Side-chain swaps in an antibody Fv designed against Vibrio GspS-beta

A surface that mixes nonpolar side chains with charged and polar groups poses a chemical problem: a binder must fit its shape while making up for the hydrogen bonds to water that it displaces. The site studied here, on the Vibrio type II secretion system pilot lipoprotein GspS-beta, presented such a mixture across helices, strands and loops. All structures and outcomes below came from computed predictions of the interface, and no affinity was measured.

Target sequence: MTSLTRYTLLSLIAVFLFGCSGNTDKQRQIEAIAQHRATTLSNSLPIEHGPLTIMQAKAVGNSVQLMMIYNGEAASSAQQLLEGSIRYYCNNSEVKANLVHGVIYNIKLRSPRGKLLAERVITENSCAKKAE

Starting antibody Fv: VH: QVQLVQSGAEVKKPGSSVKVSCKASGGTFSVYFVSWVRQAPGQGLEYLGWILYIIDPAKYNEKFKGRVTITADKSTSTAYMELSSLRSEDTAVYYCARIEIHLLSPTLTEYWGQGTMVTVSS VL: DVVMTQSPLSLPVTLGQPASISCRSSQSLVNSNGNISLYWFQQRPGQSPRRLIYKVSFRDSGVPDRFSGSGSGTDFTLKISRVEAEDVGVYYCMQNTPQSKTFGQGTKLEIK

Numbering ran sequentially along each chain rather than by an antibody scheme. Antibody residues are marked heavy or light, and all others belong to the target. Each step made one swap in the current lead, the best design up to that point.

Step 1 made heavy p.Pro57Leu in CDR-H2, where the proline had rested against target Glu73. Predicted binding after the swap was better than that of the starting design, and the variant became the current lead. The leucine only grazed Tyr70 and Ala74, while heavy Ile101 gained contact with target Leu52 and packing on Leu81 and Tyr88 was reduced. Removing proline's backbone constraint may have let the loops resettle, since the leucine's own contacts explained little.

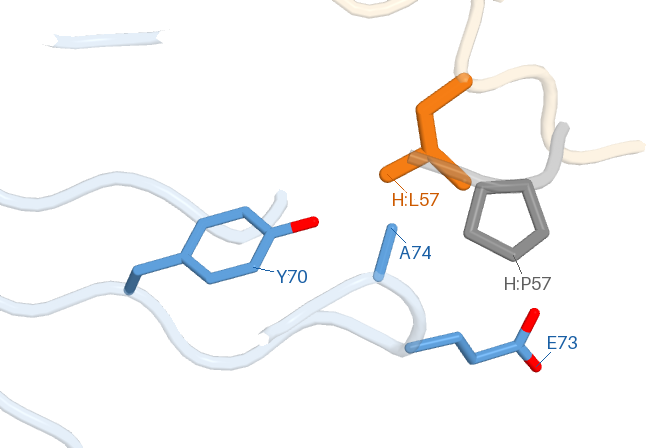
Heavy p.Pro57Leu, with the old side chain in gray, the new one in orange, and target Tyr70, Glu73 and Ala74 in blue. Each close-up shows one of several predicted models, with close polar atoms joined by dashes; the description keeps to bonds found in a majority of the models.

Step 2 introduced heavy p.Lys59Arg in CDR-H2, replacing a lysine that formed a salt bridge with Glu73. Against the current lead, computed binding was equivalent, and lysine was kept. Arginine preserved the charge but scarcely reached Asn71 and Glu73. Elsewhere, new packing on Leu81 and Gly50 may have offset lost hydrogen bonds to Arg37 and His49.

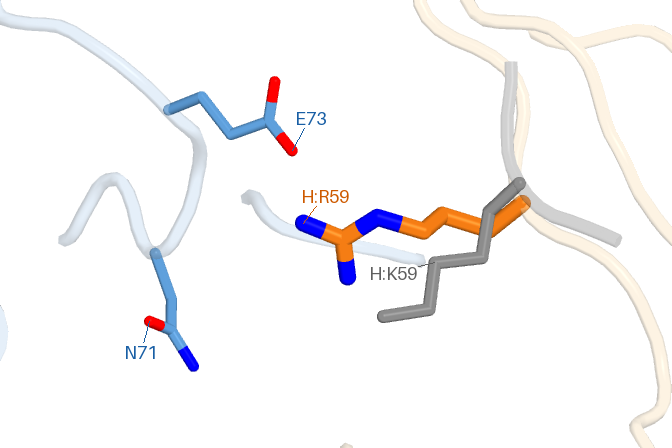
Heavy p.Lys59Arg beside target Asn71 and Glu73.

In step 3, light p.Pro98Ser changed a CDR-L3 proline that lay against the target loop at Gly50 and Pro51. With serine, the antibody was predicted to hold the target just as firmly, and the swap was not adopted. The serine found no consistent partner, which suggested that the proline's packing contributed little.

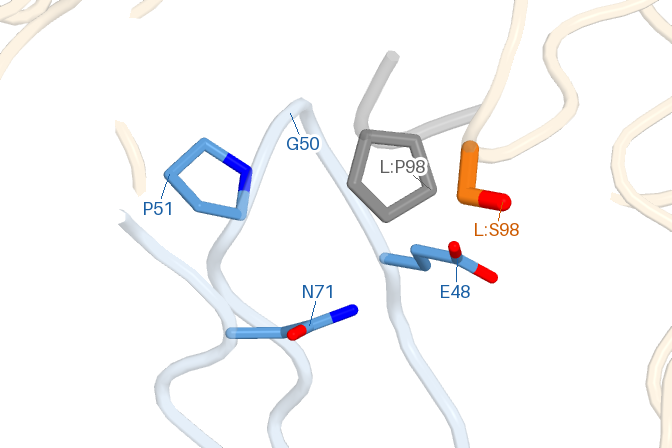
Light p.Pro98Ser with target Glu48, Gly50, Pro51 and Asn71.

Step 4 tested heavy p.Leu108Ile in CDR-H3, where leucine touched the strand residue Ile47. The resulting sequence bound with unchanged tightness in the prediction, so leucine stayed. Isoleucine still met Ile47, as heavy Pro106 now did, although heavy Ile101 lost target Leu52 and Ile54. Either isomer appeared able to cover this nonpolar spot.

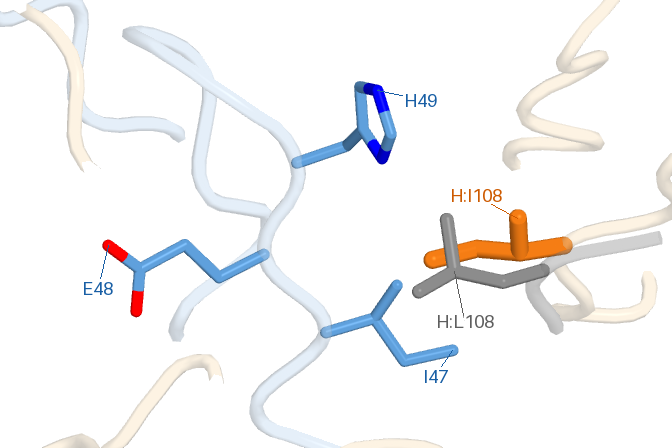
Heavy p.Leu108Ile near target Ile47, Glu48 and His49.

Step 5 placed heavy p.Val31Lys in CDR-H1, at a valine that contacted Ser85. Modelled binding was far worse than that of the current lead, and the swap was discarded. No reliable bound arrangement emerged, so new contacts could not be assigned. A long, charged side chain was plausibly costly to bury near nonpolar target residues such as Leu81.

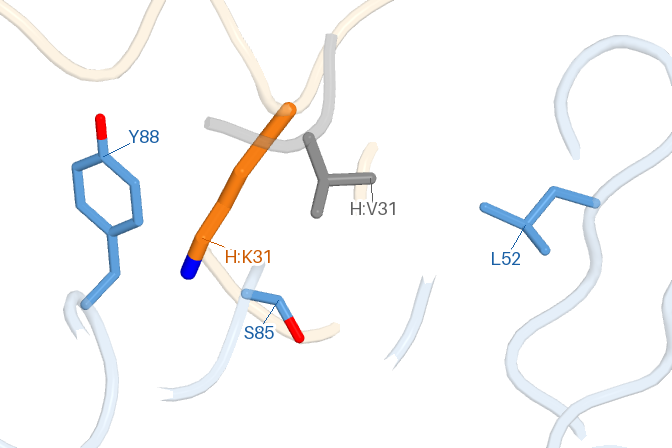
Heavy p.Val31Lys laid onto the earlier design's pose, with target Leu52, Ser85 and Tyr88.

In step 6, heavy p.Phe33Gln replaced a CDR-H1 ring that sat against His49 and Pro51. Relative to the current lead, predicted binding was much weaker, and phenylalanine was retained. The variant could not be placed on the target with confidence. A flexible, polar amide probably could not supply the flat nonpolar face that the two target rings had rested on.

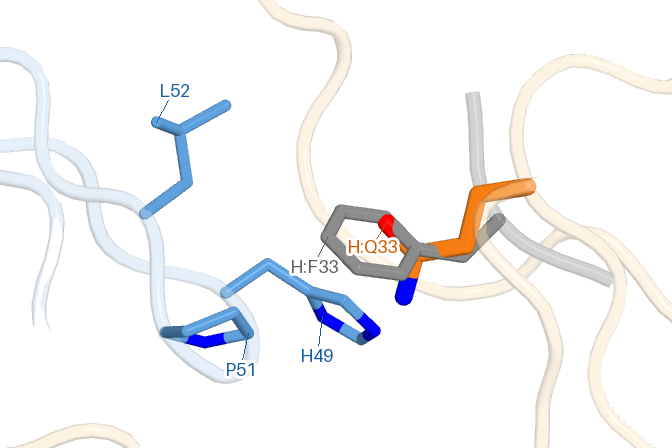
Heavy p.Phe33Gln overlaid on the earlier design's pose, with target His49, Pro51 and Leu52.

Step 7 made heavy p.Leu104Ile in CDR-H3. The leucine had touched Tyr89, Asn92 and Val95, with a backbone hydrogen bond to Arg37. With isoleucine, the modelled antibody held the target equally firmly, and the current lead stood. The backbone bond persisted, and the side chain met Val95 and Tyr105, suggesting that this region accepted either branching pattern at the same size.

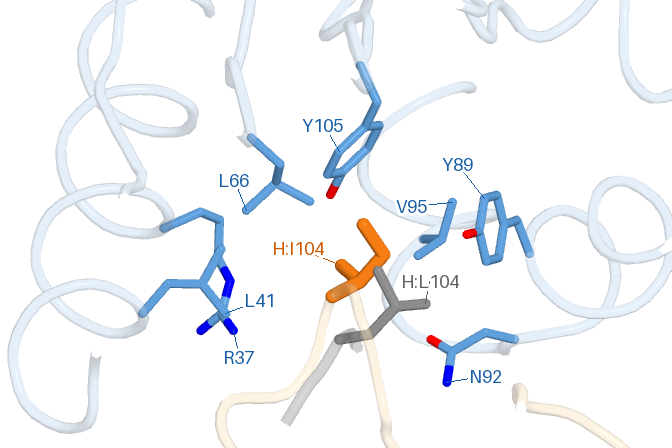
Heavy p.Leu104Ile among target Arg37, Tyr89, Asn92, Val95 and Tyr105.

Step 8 introduced heavy p.Ile101Ser in CDR-H3, where isoleucine lay against target His49, Leu52 and Ile54. The sequence containing serine was predicted to bind far more loosely and was dropped. No trustworthy complex was obtained. The small hydroxyl-bearing side chain likely left a gap over hydrophobic surface that isoleucine had covered.

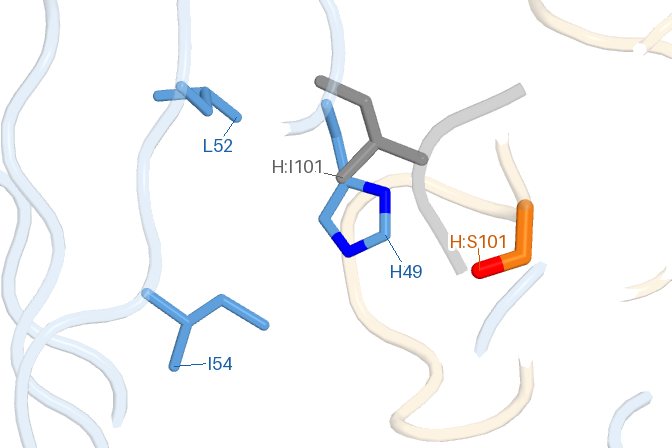
Heavy p.Ile101Ser with target His49, Leu52 and Ile54.

In step 9, heavy p.Val31Ile added one carbon to the CDR-H1 valine that touched Ser85. Computed binding was better than that of the current lead, and the swap was carried forward. Isoleucine reached Leu81, as did heavy Leu52, and heavy Leu57 settled against Glu73. Fuller burial of Leu81 seemingly outweighed lost hydrogen bonds to the Gly84 backbone and Glu48. A preference for nonpolar packing here would also account for the lysine result.

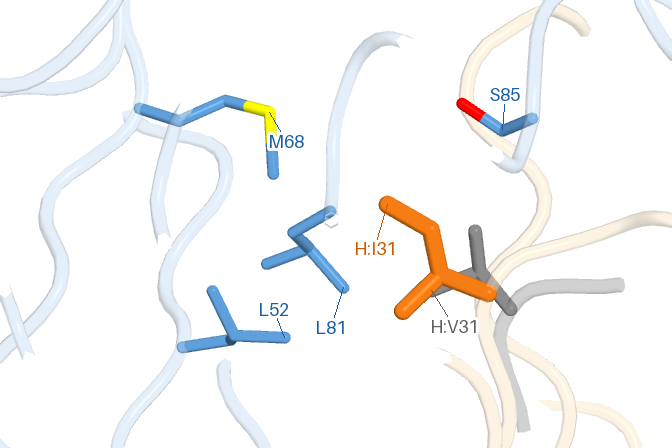
Heavy p.Val31Ile near target Leu52, Met68, Leu81 and Ser85.

Step 10 tested light p.Asn33His in CDR-L1, at an asparagine resting on Met55. Compared with the current lead, predicted binding was equivalent, and asparagine remained. Histidine made the same contact, so its ring apparently offered nothing beyond what the amide had provided.

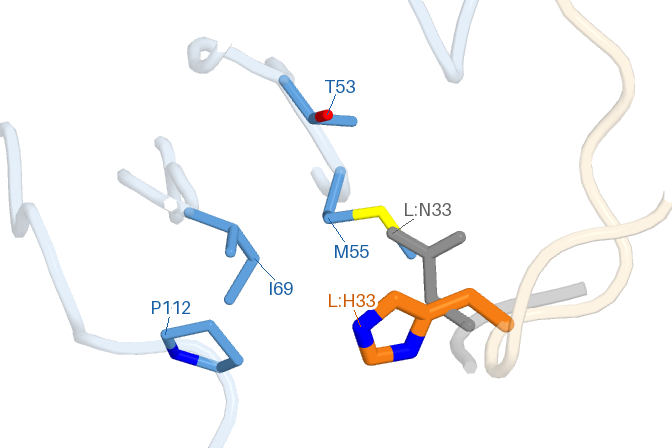
Light p.Asn33His with target Thr53, Met55, Ile69 and Pro112.

Step 11 made heavy p.Leu103Ile in CDR-H3, where leucine sat among target Ile54, Met68, Tyr89 and Ile107. With this swap, the antibody was predicted to hold the target more firmly, and it became the current lead. Isoleucine exchanged target Ile54 for Leu66 and kept the other partners, while heavy Ile54 lost its contacts with Gln80 and Gly84. Branching nearer the backbone may have fitted this hydrophobic pocket better without adding volume.

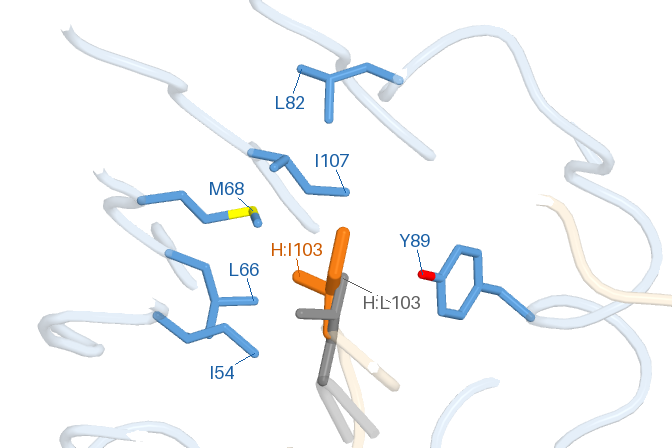
Heavy p.Leu103Ile among target Ile54, Leu66, Met68, Tyr89 and Ile107.

In step 12, light p.Asn31Ser shortened a CDR-L1 side chain that was hydrogen-bonded to Glu48. The modelled variant bound with unchanged tightness and was not kept. Serine only brushed Glu48, and the salt bridge from heavy Lys59 to Glu73 also disappeared. These polar links may have had little net value because water could replace them.

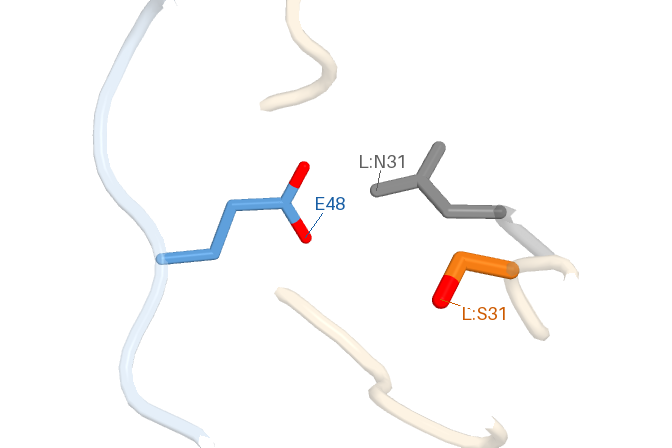
Light p.Asn31Ser beside target Glu48.

Step 13 introduced heavy p.Ile101Phe at the CDR-H3 isoleucine covering target His49, Leu52 and Ile54. Predicted binding was worse than that of the current lead, so isoleucine stayed. The ring kept those partners and added Glu48 and Thr53, but heavy Ile103 lost Leu66. The extra bulk may have disturbed the seating of the loop. Together with the serine result, this pointed to a space suited to a medium-sized nonpolar residue.

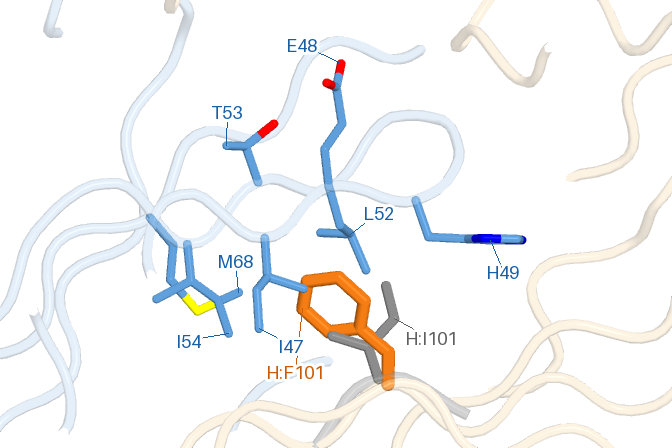
Heavy p.Ile101Phe with target Glu48, His49, Leu52, Thr53 and Ile54.

Step 14 tested heavy p.Leu104Tyr in CDR-H3, where leucine by then contacted Leu66, Tyr89, Val95, Tyr105 and Ile107. Against the current lead, computed binding was far weaker, and the swap was rejected. Tyrosine made a backbone hydrogen bond to Arg37 and lay against Tyr88, Tyr89, Asn92 and Val95, while heavy His102 lost its hydrogen bond and packing with Tyr88. The phenol ring was probably too large to fit against the strands, which both leucine and isoleucine had reached.

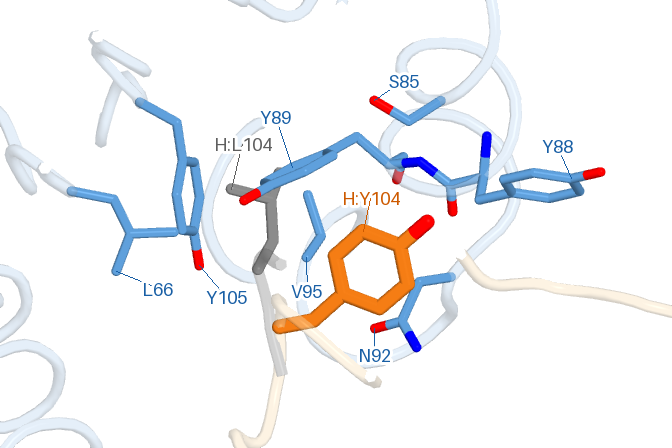
Heavy p.Leu104Tyr among target Leu66, Tyr88, Tyr89, Asn92, Val95 and Tyr105.

In step 15, heavy p.Phe33Tyr added a hydroxyl to the CDR-H1 ring that touched target His49, Pro51 and Leu52. With tyrosine, the antibody was predicted to hold the target much less firmly, and the current lead was unchanged. The antibody shifted on the target, leaving the ring against His49 and Gly50, and heavy Ile31 and heavy Ile54 both lost Leu81. Considered alongside glutamine, this suggested a snug site with little tolerance for a polar group.

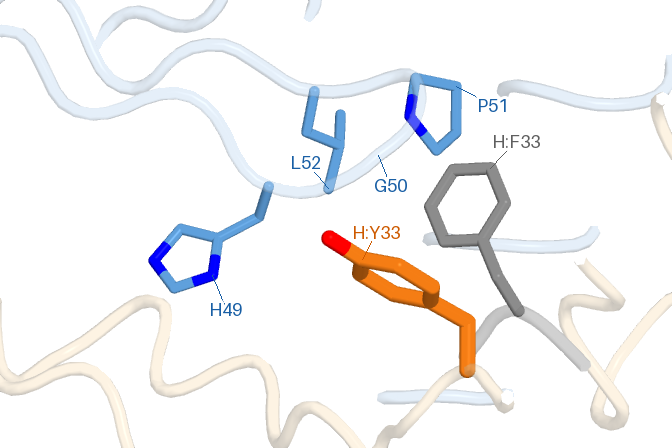
Heavy p.Phe33Tyr near target His49, Gly50, Pro51 and Leu52.

Step 16 made light p.Asn35Arg in CDR-L1, where asparagine touched Pro46 and hydrogen-bonded to Glu48. The sequence containing arginine was expected to bind about as tightly, and it was set aside. Arginine kept Pro46 and formed a salt bridge with Glu48, but light Asn31 lost its bond to that glutamate, light Asn33 left Met55, and heavy Lys59 parted from Glu73. The gain and losses appeared to cancel.

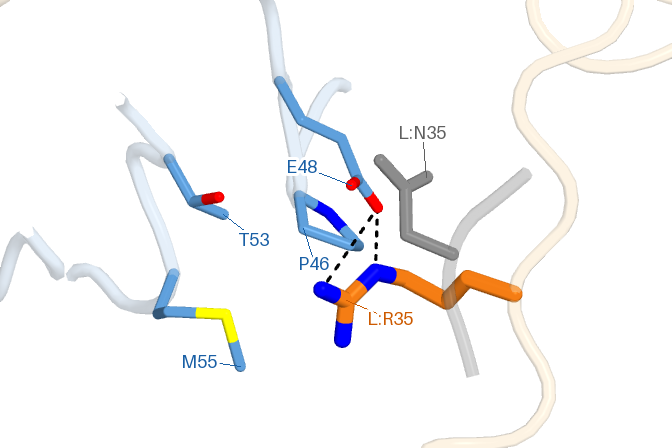
Light p.Asn35Arg with target Pro46, Glu48, Thr53 and Met55.

Step 17 introduced light p.Asn96Gln in CDR-L3, lengthening an amide that was hydrogen-bonded to His49. Modelled binding was on par with that of the current lead, which was retained. Glutamine leaned on His49 and bonded to the Gly50 backbone instead, while light Tyr39 lost its bond to His49. The polar network seemed able to rearrange at little cost.

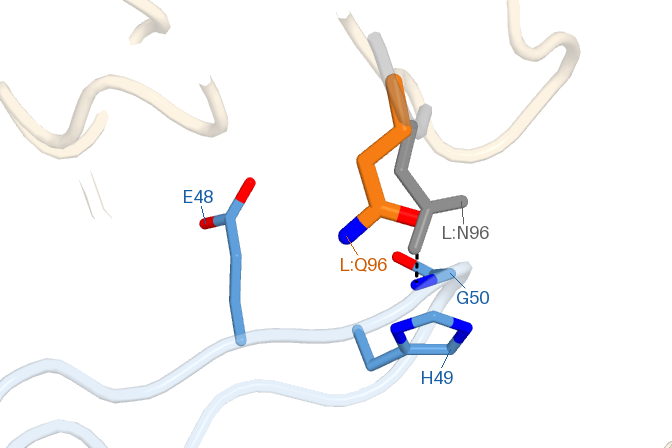
Light p.Asn96Gln beside target Glu48, His49 and Gly50.

The best design overall carried heavy p.Pro57Leu, heavy p.Val31Ile and heavy p.Leu103Ile. Its predicted binding was far better than that of the starting design, although confidence in the modelled interface was only moderate.

Final sequence: VH: QVQLVQSGAEVKKPGSSVKVSCKASGGTFSIYFVSWVRQAPGQGLEYLGWILYIIDLAKYNEKFKGRVTITADKSTSTAYMELSSLRSEDTAVYYCARIEIHILSPTLTEYWGQGTMVTVSS VL: DVVMTQSPLSLPVTLGQPASISCRSSQSLVNSNGNISLYWFQQRPGQSPRRLIYKVSFRDSGVPDRFSGSGSGTDFTLKISRVEAEDVGVYYCMQNTPQSKTFGQGTKLEIK

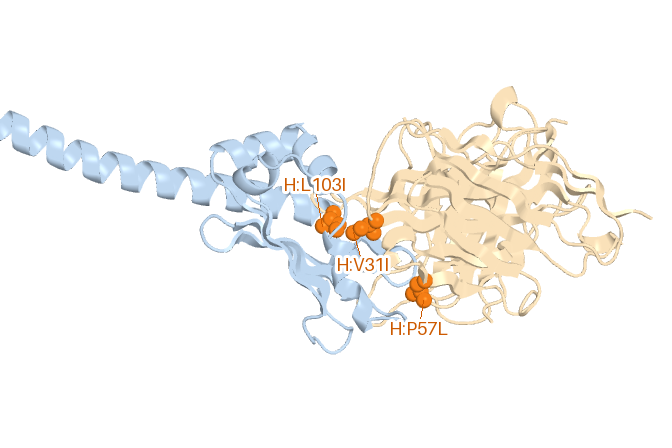
The whole final complex, with the target in pale blue, the antibody in pale orange and the side chains that differ from the start as orange spheres.

Taken together, the predictions favored closely fitted nonpolar side chains on the heavy chain. In CDR-H3, they favored isoleucine at heavy 101 over target His49, Leu52 and Ile54, isoleucine at heavy 103 against Leu66, Met68, Tyr89 and Ile107, and leucine or isoleucine at heavy 104 near Val95 and Tyr105. In CDR-H1, they favored isoleucine at heavy 31 to reach Leu81, and phenylalanine at heavy 33 against His49 and Pro51. Leucine was preferred to proline at heavy 57, for reasons the contacts left unclear.

The light chain supplied mainly polar partners for Glu48, His49 and the nearby backbone. It tolerated every swap tried without predicted benefit, even one that made a new salt bridge, and conservative swaps at heavy 59 and 108 were similarly neutral. The changes to avoid, according to the predictions, were lysine at heavy 31, a polar group at heavy 33, a small polar residue at heavy 101, and aromatic bulk at heavy 101 or 104. At these positions, matching the size and polarity of the site appeared to matter more than touching additional target residues.